Substitutions in a Minibinder Against an Acidithiobacillus Hsp20 Protein

The surface that the binder covers on this Hsp20/alpha crystallin family protein from Acidithiobacillus consists mainly of β-strands and their adjoining loops, where acidic and polar side chains lie among a few aromatic and aliphatic ones. The binder, a helical protein of 63 residues, lays its second helix across this surface. All structures and effects on binding described here are computed predictions, presumably reasonable but not measured.

Target sequence: LCRILFPASLRRQSYPQVANIDVIDRDDAFILKAEIPGVEKNDLDIQVHGNQVYLGGVKQEEKTEKDANYVYRERHYGEFSRTIQLPVDINSDQVKATFKDGVLELVLPKTESAKRKRITIS

Starting binder sequence: SAAKEAEFERLKALIFAAFDRLYERLANEFFPGDSEGRSDLRFELDIARNKVKNRVKVALRNQ

Predicted starting complex, target first:
Amino acid sequence: LCRILFPASLRRQSYPQVANIDVIDRDDAFILKAEIPGVEKNDLDIQVHGNQVYLGGVKQEEKTEKDANYVYRERHYGEFSRTIQLPVDINSDQVKATFKDGVLELVLPKTESAKRKRITIS
Amino acid sequence: SAAKEAEFERLKALIFAAFDRLYERLANEFFPGDSEGRSDLRFELDIARNKVKNRVKVALRNQ
């Protein structure tokens, strides 16, 4: 009997994600936080255009582990990239970035026409 | 090493110059007078350029 097994996880991406990302929508900006462990600040590339944010870089493998005899090997190294599309346009000239303890934080100011507006009922 | 870092900086400059020339050629041929199209093209080419630069960085570090 040949049975094809289709577990619920078959639709998961086969590629590991290097960066886990949260995006918080605020009135004047988005706050993006990305976990990028083991990556140095000088190996990060960040680009913002319109409503898109590009995160790219290199996760470096230590040379002493390059030729090791692994029992398990699940960590990933090398070039990575990810592009995130936001619901509104960003003022790319005023983006601020900080990187601490393997967490990248971007403050992504909305354009003036895209800022969340309060509705006042009189 | 300083020698590898200097070689990477030279290769990075070569890559960036090549992509700048590609941008100018494509923008002028296909997007004359189209500031939005040219800006979109620049963004996509900058992403591709950075990916190539990072692949070269990994290759040099693995030598």
């Amino acid at each position: 009997l040949c049975r094809i097994l289709f577990p619920a996880s078959l639709r998961r991406q086969s590629y590991p994600q290097v960066a886990n990302i949260d995006v918080i929508d605020r009135d004047d900006a988005f706050i993006l936080k990305a976990e990028i462990p083991g990556v140095e600040k000088n190996d990060l590339d960040i680009q913002v255009h319109g409503n898109q944010v590009y995160l790219g870089g290199v996760k470096q493998e230590e040379k002493t582990e390059k030729d090791a005899n692994y029992v398990y090997r699940e960590r990933h190294y090398g070039e990575f990239s990810r592009t995130i599309q936001l619901p509104v346009d960003i003022n790319s000239d005023q983006v601020k970035a900080t990187f601490k303890d393997g967490v990248l934080e971007l403050v992504l100011p909305k354009t003036e026409s895209a800022k969340r507006k309060r509705i006042t009922i009189s | 090493s300083a020698a590898k870092e200097a070689e990477f900086e030279r290769l990075k400059a070569l890559i960036f110059a090549a992509f700048d020339r590609l941008y100018e050629r494509l923008a002028n041929e296909f997007f004359p007078g189209d500031s939005e199209g040219r800006s979109d093209l620049r963004f996509e080419l900058d992403i591709a350029r950075n990916k190539v630069k990072n692949r070269v960085k990994v290759a040099l570090r693995n030598q």

Each design alters the running best, which is initially the starting binder.

1. The first design changes binder Phe30 to Tyr, at a position in the first helix with no steady target contact. Predicted binding improves, and Tyr30 is carried forward. The tyrosine makes no steady contact either, so the interface does not explain the gain.

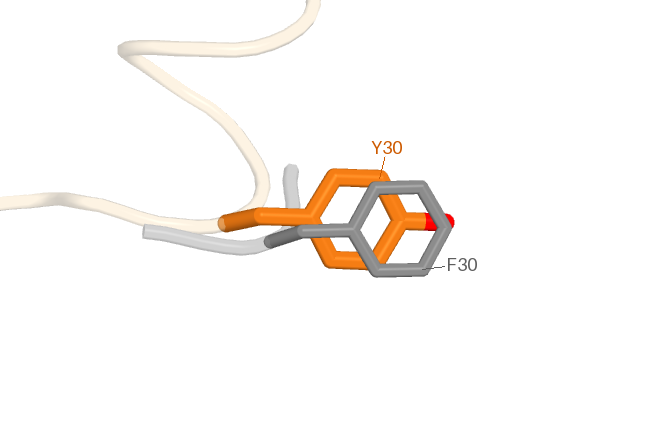
Phe30 to Tyr, with the old side chain gray and the new one orange; target residues, blue in the close-ups, are too distant to appear here. In every panel, a dashed line is a polar contact in that particular model; the text follows the consensus of the predictions, so the two can differ.

2. Lys53 to Asn replaces a second-helix residue that forms a salt bridge with the target's Asp45. The computed binding call is a large loss. The variant cannot be placed on the target with confidence, which suggests that the long, positive lysine helps to locate the helix.

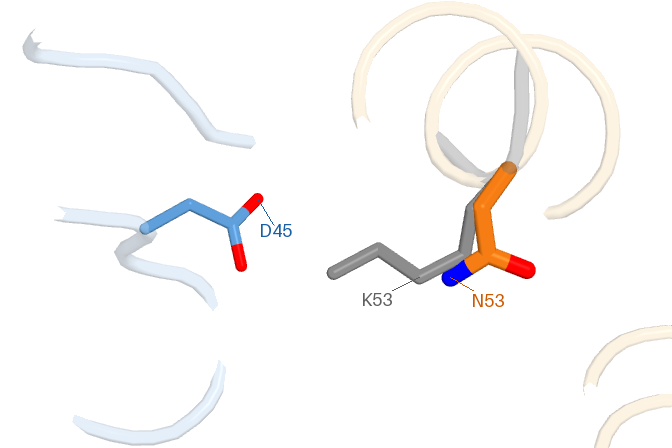
Lys53 to Asn beside target Asp45, with the variant laid onto the earlier design's pose.

3. Asn62 to Ala shortens a residue at the end of the second helix that only grazes the target's Lys66. Against the running best, its predicted binding is judged equivalent, and Asn62 stays. The alanine hydrogen-bonds to Lys66 through the backbone, an interaction that needs no particular side chain.

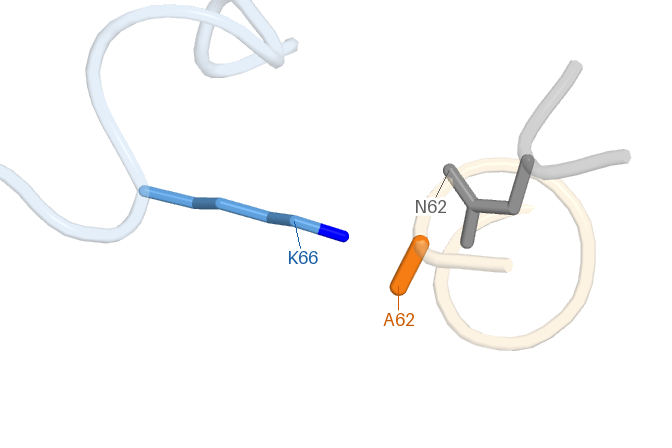
Asn62 to Ala, with target Lys66.

4. Lys57 to Tyr alters a second-helix residue that pairs with the target's Asp43 and rests against its Val58. In silico, affinity declines relative to the running best. The tyrosine lies against target Val58 and Gln60 and hydrogen-bonds to the latter, but both this position and binder Arg61 lose their salt bridges to Asp43. The ring probably fits this site less well than a slender lysine.

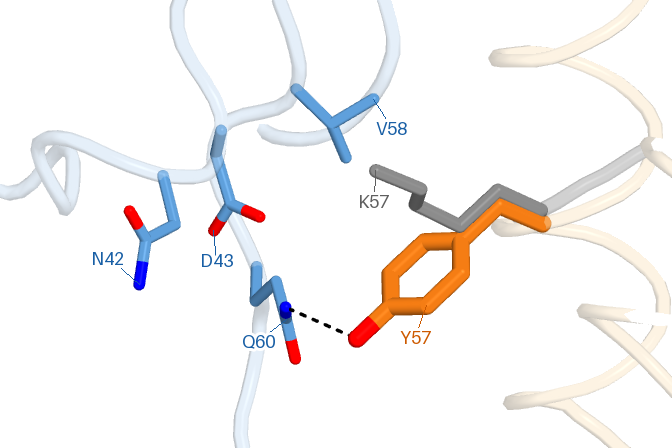
Lys57 to Tyr, with target Asn42, Asp43, Val58 and Gln60.

5. This design combines Asp40 to Leu with Lys57 to Glu, both in the second helix, where the old residues hydrogen-bond to target His49 and pair with target Asp43, respectively. Modelled binding deteriorates. Leu40 rests against His49, while Glu57 hydrogen-bonds to target Gln60 but brings a negative charge near Asp43, and binder Lys53 and Arg61 lose their salt bridges. Repulsion is a plausible cause, although neither substitution is isolated.

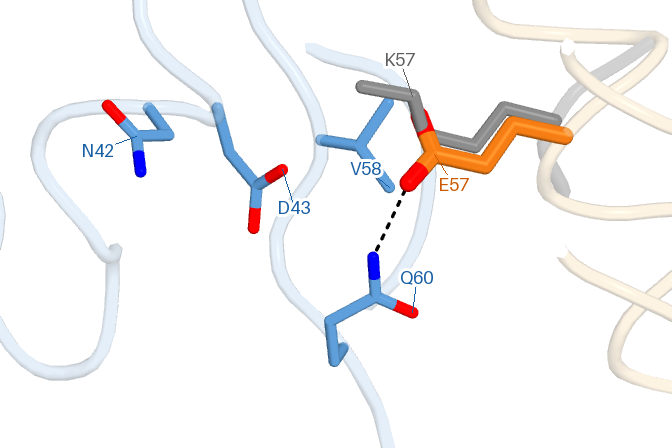
Lys57 to Glu, with target Asn42, Asp43, Val58 and Gln60.

6. Lys51 to Ala accompanies Lys53 to Ile in the second helix. Lys51 only brushes the target's Tyr54, Glu79 and Ser81, whereas Lys53 pairs with its Asp45. The predicted result is a loss. Ala51 hardly reaches Glu79, Ile53 has no steady partner, and the hydrogen bond to Asp45 passes from binder Asn54 to Asn50. Given design 2, the missing salt bridge probably contributes.

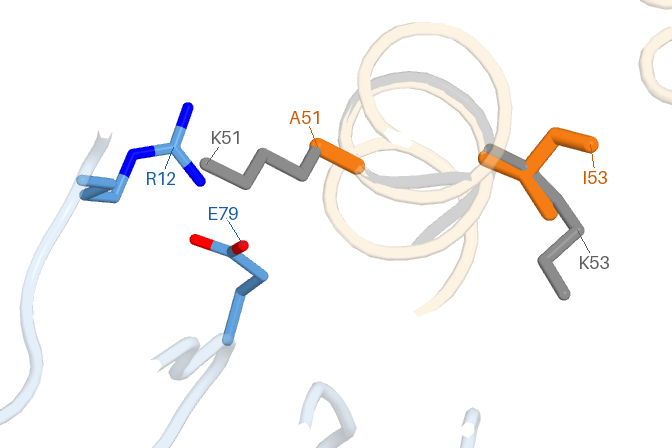
Lys51 to Ala and Lys53 to Ile, with target Arg12 and Glu79 and the old binder laid onto the new pose.

7. Asp40 to Gln replaces the binder carboxylate that hydrogen-bonds to target His49. Its modelled binding is judged better than that of the running best, and Gln40 is carried forward. The glutamine bonds to target Gln52 instead. A longer, neutral amide, able both to donate and to accept hydrogen bonds, may suit this polar patch better.

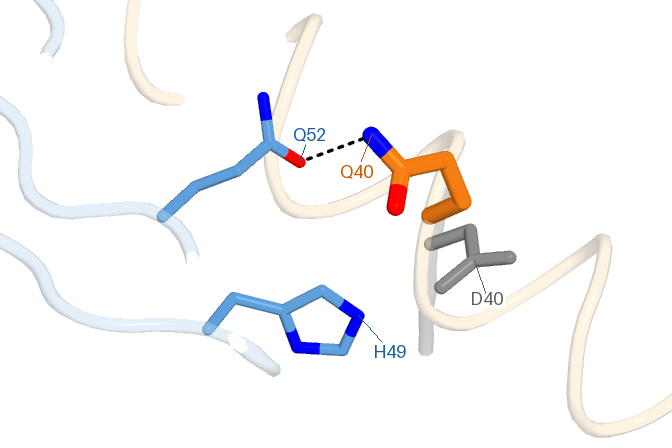
Asp40 to Gln, with target His49 and Gln52.

8. Asp46 to Asn neutralizes a second-helix residue in marginal contact with the target's Gln47. Computed affinity falls below that of the running best. The asparagine is equally marginal, and binder Lys57 no longer rests on target Val58; the local contacts offer no clear explanation.

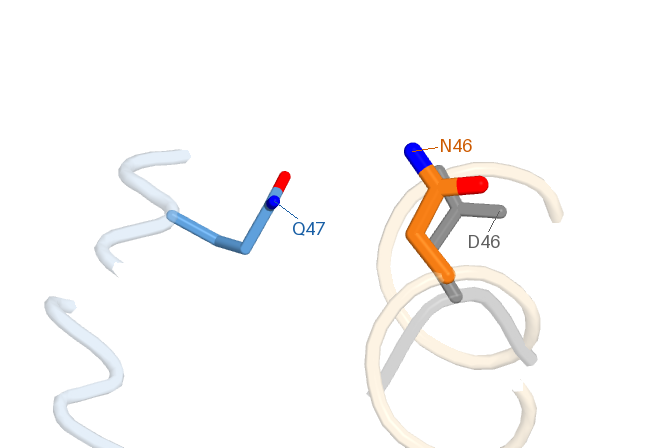
Asp46 to Asn, with target Gln47.

9. Lys53 to His puts a ring in place of the binder's salt-bridge partner for target Asp45. Predicted binding deteriorates sharply. The histidine holds no steady contact, and binder Asn54 loses its hold on target Asp45, Gly57 and Glu79, although binder Asn50 and Lys51 gain contacts. Shorter and mostly uncharged, histidine presumably cannot reproduce the lysine's ion pair.

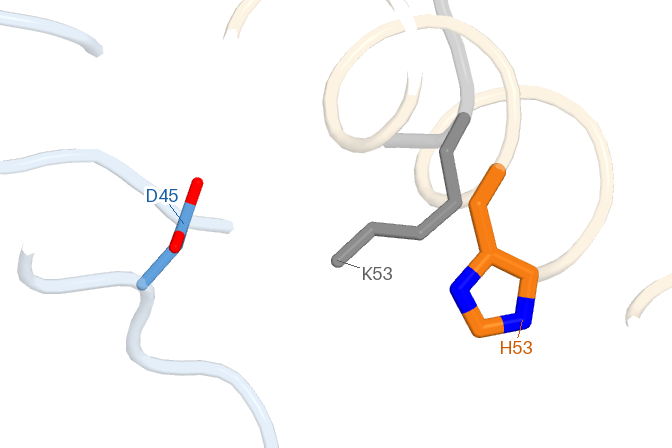
Lys53 to His, with target Asp45.

10. Gln40 to Lys exchanges the binder amide that bonds to target Gln52 for a positive charge. The computed call is a loss. The lysine lies against target His49 without that hydrogen bond, supporting the inference that the link to Gln52 is useful.

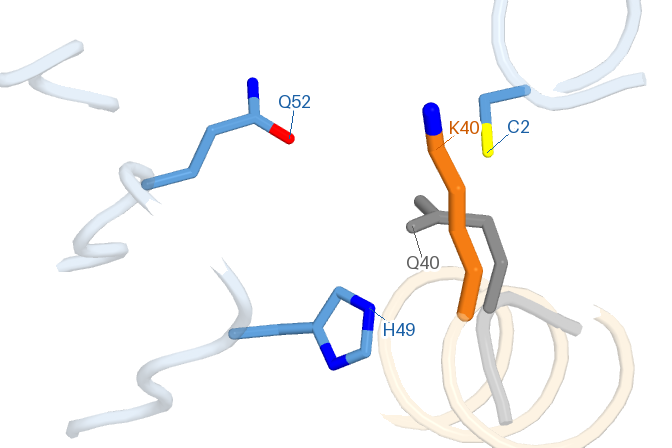
Gln40 to Lys, with target Cys2, His49 and Gln52.

11. Asn54 to Tyr enlarges a second-helix residue that hydrogen-bonds to the target's Asp45 and nestles against its Gly57, Val58 and Glu79. Predicted binding is judged far worse than that of the running best. No reliable bound arrangement emerges. So close to the target strand, there is probably no room for an aromatic ring, and the amide's hydrogen bond is forfeited too.

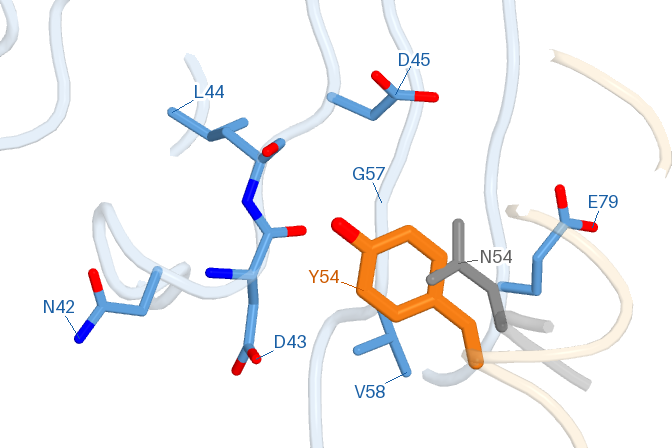
Asn54 to Tyr, with target residues including Asp45, Gly57, Val58 and Glu79.

12. Phe31 to Leu, in a binder loop without steady target contact, is paired with Lys53 to Leu, at the salt bridge to target Asp45. In silico, affinity declines steeply. Neither leucine engages the target, and binder Asn54 again loses its bond to Asp45. The pattern resembles that of Lys53 to His, although a contribution from Leu31 cannot be excluded.

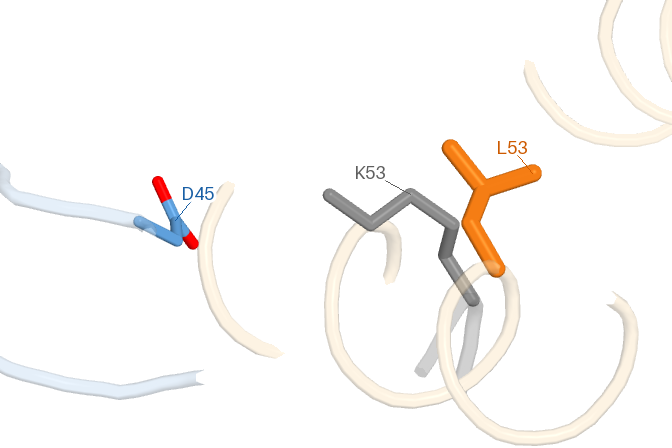
Lys53 to Leu, with target Asp45.

13. Arg61 to Tyr changes a residue late in the second helix that pairs with target Asp43 and leans on target Gln60. Expected binding holds steady, and Arg61 stays. The tyrosine only skims Gln60, so the arginine's salt bridge appears dispensable, perhaps because binder Lys57 still pairs with Asp43.

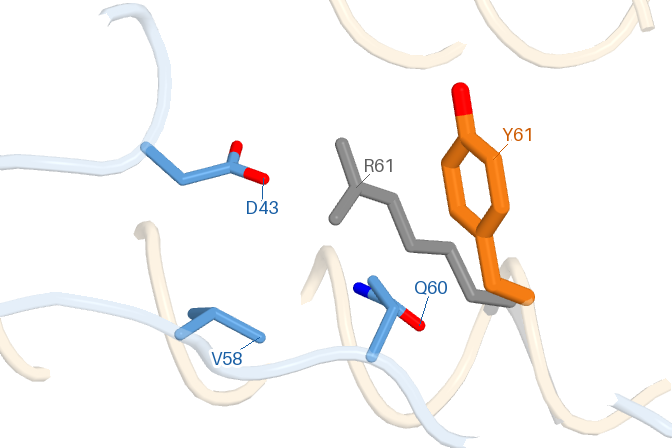
Arg61 to Tyr, with target Asp43, Val58 and Gln60.

14. Leu22 to Glu in the first helix and Ala48 to Glu in the second replace residues with no steady target contact. The predicted call is a large gain, and both are carried forward. Neither glutamate engages the target steadily, but binder Asn50 now meets target Tyr54, and binder Lys51 meets target Glu79. The effect may be indirect, through the seating of the helix, and cannot be assigned to either substitution alone.

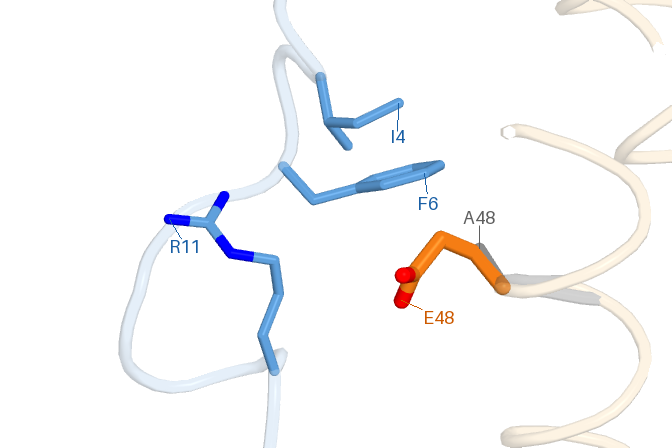
Ala48 to Glu, with target Ile4, Phe6 and Arg11 and the old binder laid onto the new pose.

15. Asn50 to Thr alters a second-helix residue lying against the target's Asp45 and Tyr54. Modelled binding is judged equivalent to that of the running best, which keeps Asn50. Threonine preserves both contacts and adds a hydrogen bond to target Gln47, suggesting that either small polar side chain serves here.

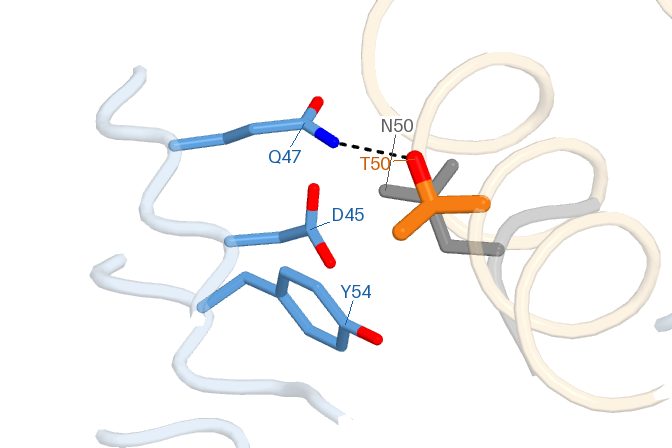
Asn50 to Thr, with target Asp45, Gln47 and Tyr54.

16. Lys57 to Arg changes the binder's positive group beside target Asp43 and Val58. Computed affinity drops far below that of the running best. Arginine keeps both the salt bridge and the packing, yet the Asn50 and Lys51 contacts gained in design 14 disappear while others form near the target's N-terminus. Charge alone seems insufficient, and the bulkier group may shift the helix.

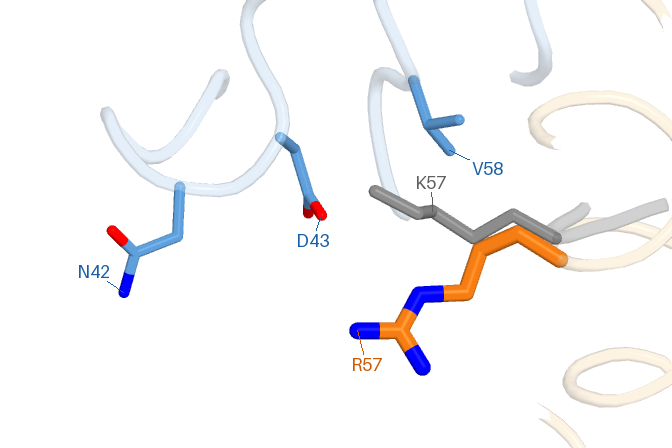
Lys57 to Arg, with target Asn42, Asp43 and Val58.

17. Phe43 to His and Ile47 to Leu are made together in the second helix. Phe43 spreads across the target's Gln47, Val48, His49, Gln52 and Tyr54, and Ile47 also touches that tyrosine. Predicted binding deteriorates greatly. Leu47 retains its contact, while His43 stays against His49 and hydrogen-bonds to Gln47 and Gln52 but leaves Val48 and Tyr54; binder Gln40 also loses its bond. The new polar contacts may not repay the lost packing, though the two substitutions are not separated.

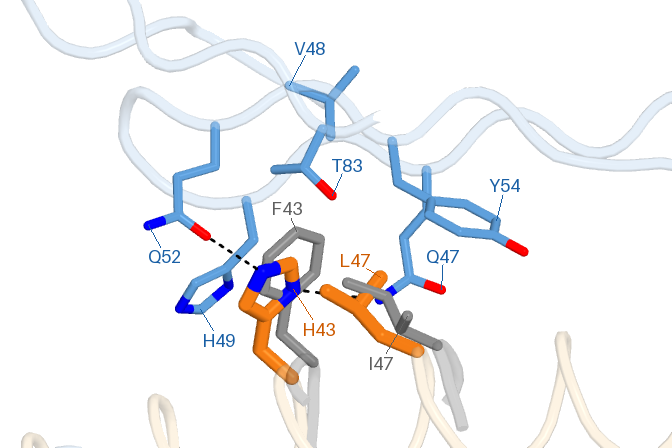
Phe43 to His and Ile47 to Leu, with target Gln47, Val48, His49, Gln52, Tyr54 and Thr83.

18. Leu45 to Asp joins Asn62 to Arg in the second helix. Leu45 grazes target Ile4, and Asn62 by now has a backbone hydrogen bond to target Lys66. The computed call is a large loss. Asp45 of the binder has no steady partner, and Arg62 trades the bond for glancing contacts with target Glu61, Tyr77 and Gly78. Either that exchange or aspartate's poor helix propensity could be responsible.

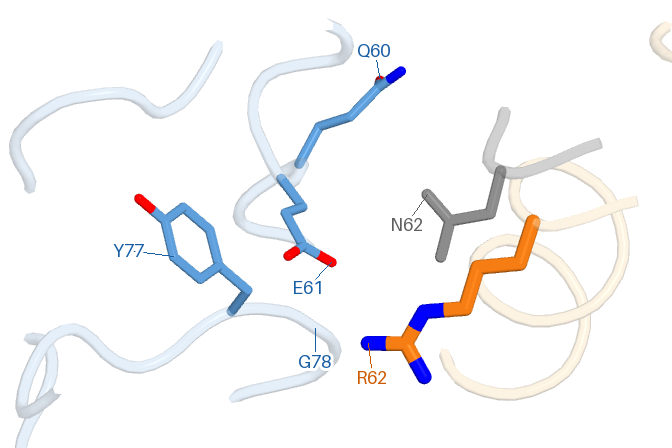
Asn62 to Arg, with target Gln60, Glu61, Tyr77 and Gly78.

19. Asn54 to Leu puts a nonpolar side chain of similar size where the binder bonds to target Asp45 and meets target Gly57, Val58 and Glu79. Its predicted binding is judged far worse than that of the running best. As with tyrosine, the complex cannot be modelled with confidence, which suggests that this position needs polarity as well as compactness.

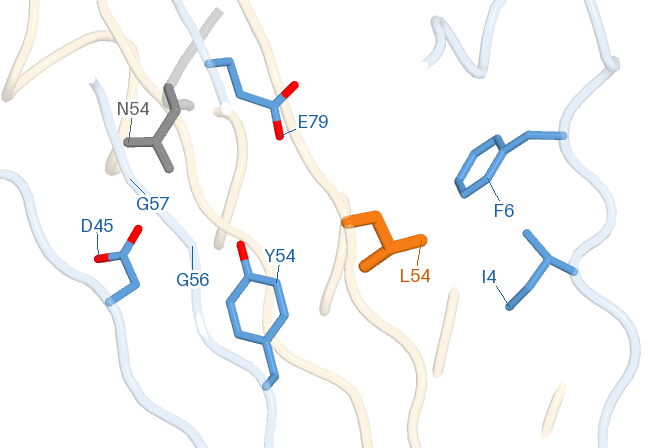
Asn54 to Leu laid onto the earlier design's pose, with target residues including Asp45, Tyr54, Gly57 and Glu79.

The best design overall is design 14, which carries Leu22 to Glu, Phe30 to Tyr, Asp40 to Gln and Ala48 to Glu. It is predicted to bind far better than the starting binder, and its interface is modelled with confidence.

Final binder sequence: SAAKEAEFERLKALIFAAFDREYERLANEYFPGDSEGRSQLRFELDIERNKVKNRVKVALRNQ

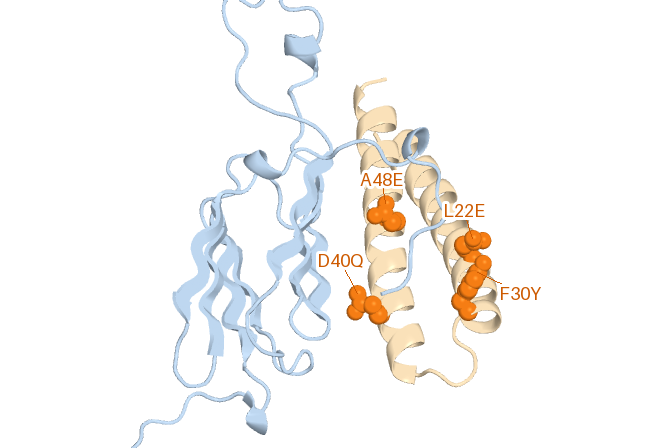
The whole final complex, with the target pale blue, the binder pale orange and the side chains that differ from the start as orange spheres.

The predictions favor a helix that meets the target's acidic residues with closely fitted partners: lysine at binder position 53 and asparagine at 54 for target Asp45, and lysine at 57 for target Asp43. Toward the target's Gln52 and Tyr54, they favor a neutral glutamine at binder position 40 and the hydrophobic pair Phe43 and Ile47, tested only together. Binder positions 50, 61 and 62 tolerate threonine, tyrosine and alanine, respectively. Positions without steady contact also deserve attention, since Tyr30 and the Glu22 and Glu48 pair improve predicted binding for reasons that remain unclear. The changes to avoid, on these predictions, are removing the binder's charge at 46 or 53, placing lysine at 40, putting a bulky or nonpolar residue at 54, and replacing Lys57, even with arginine.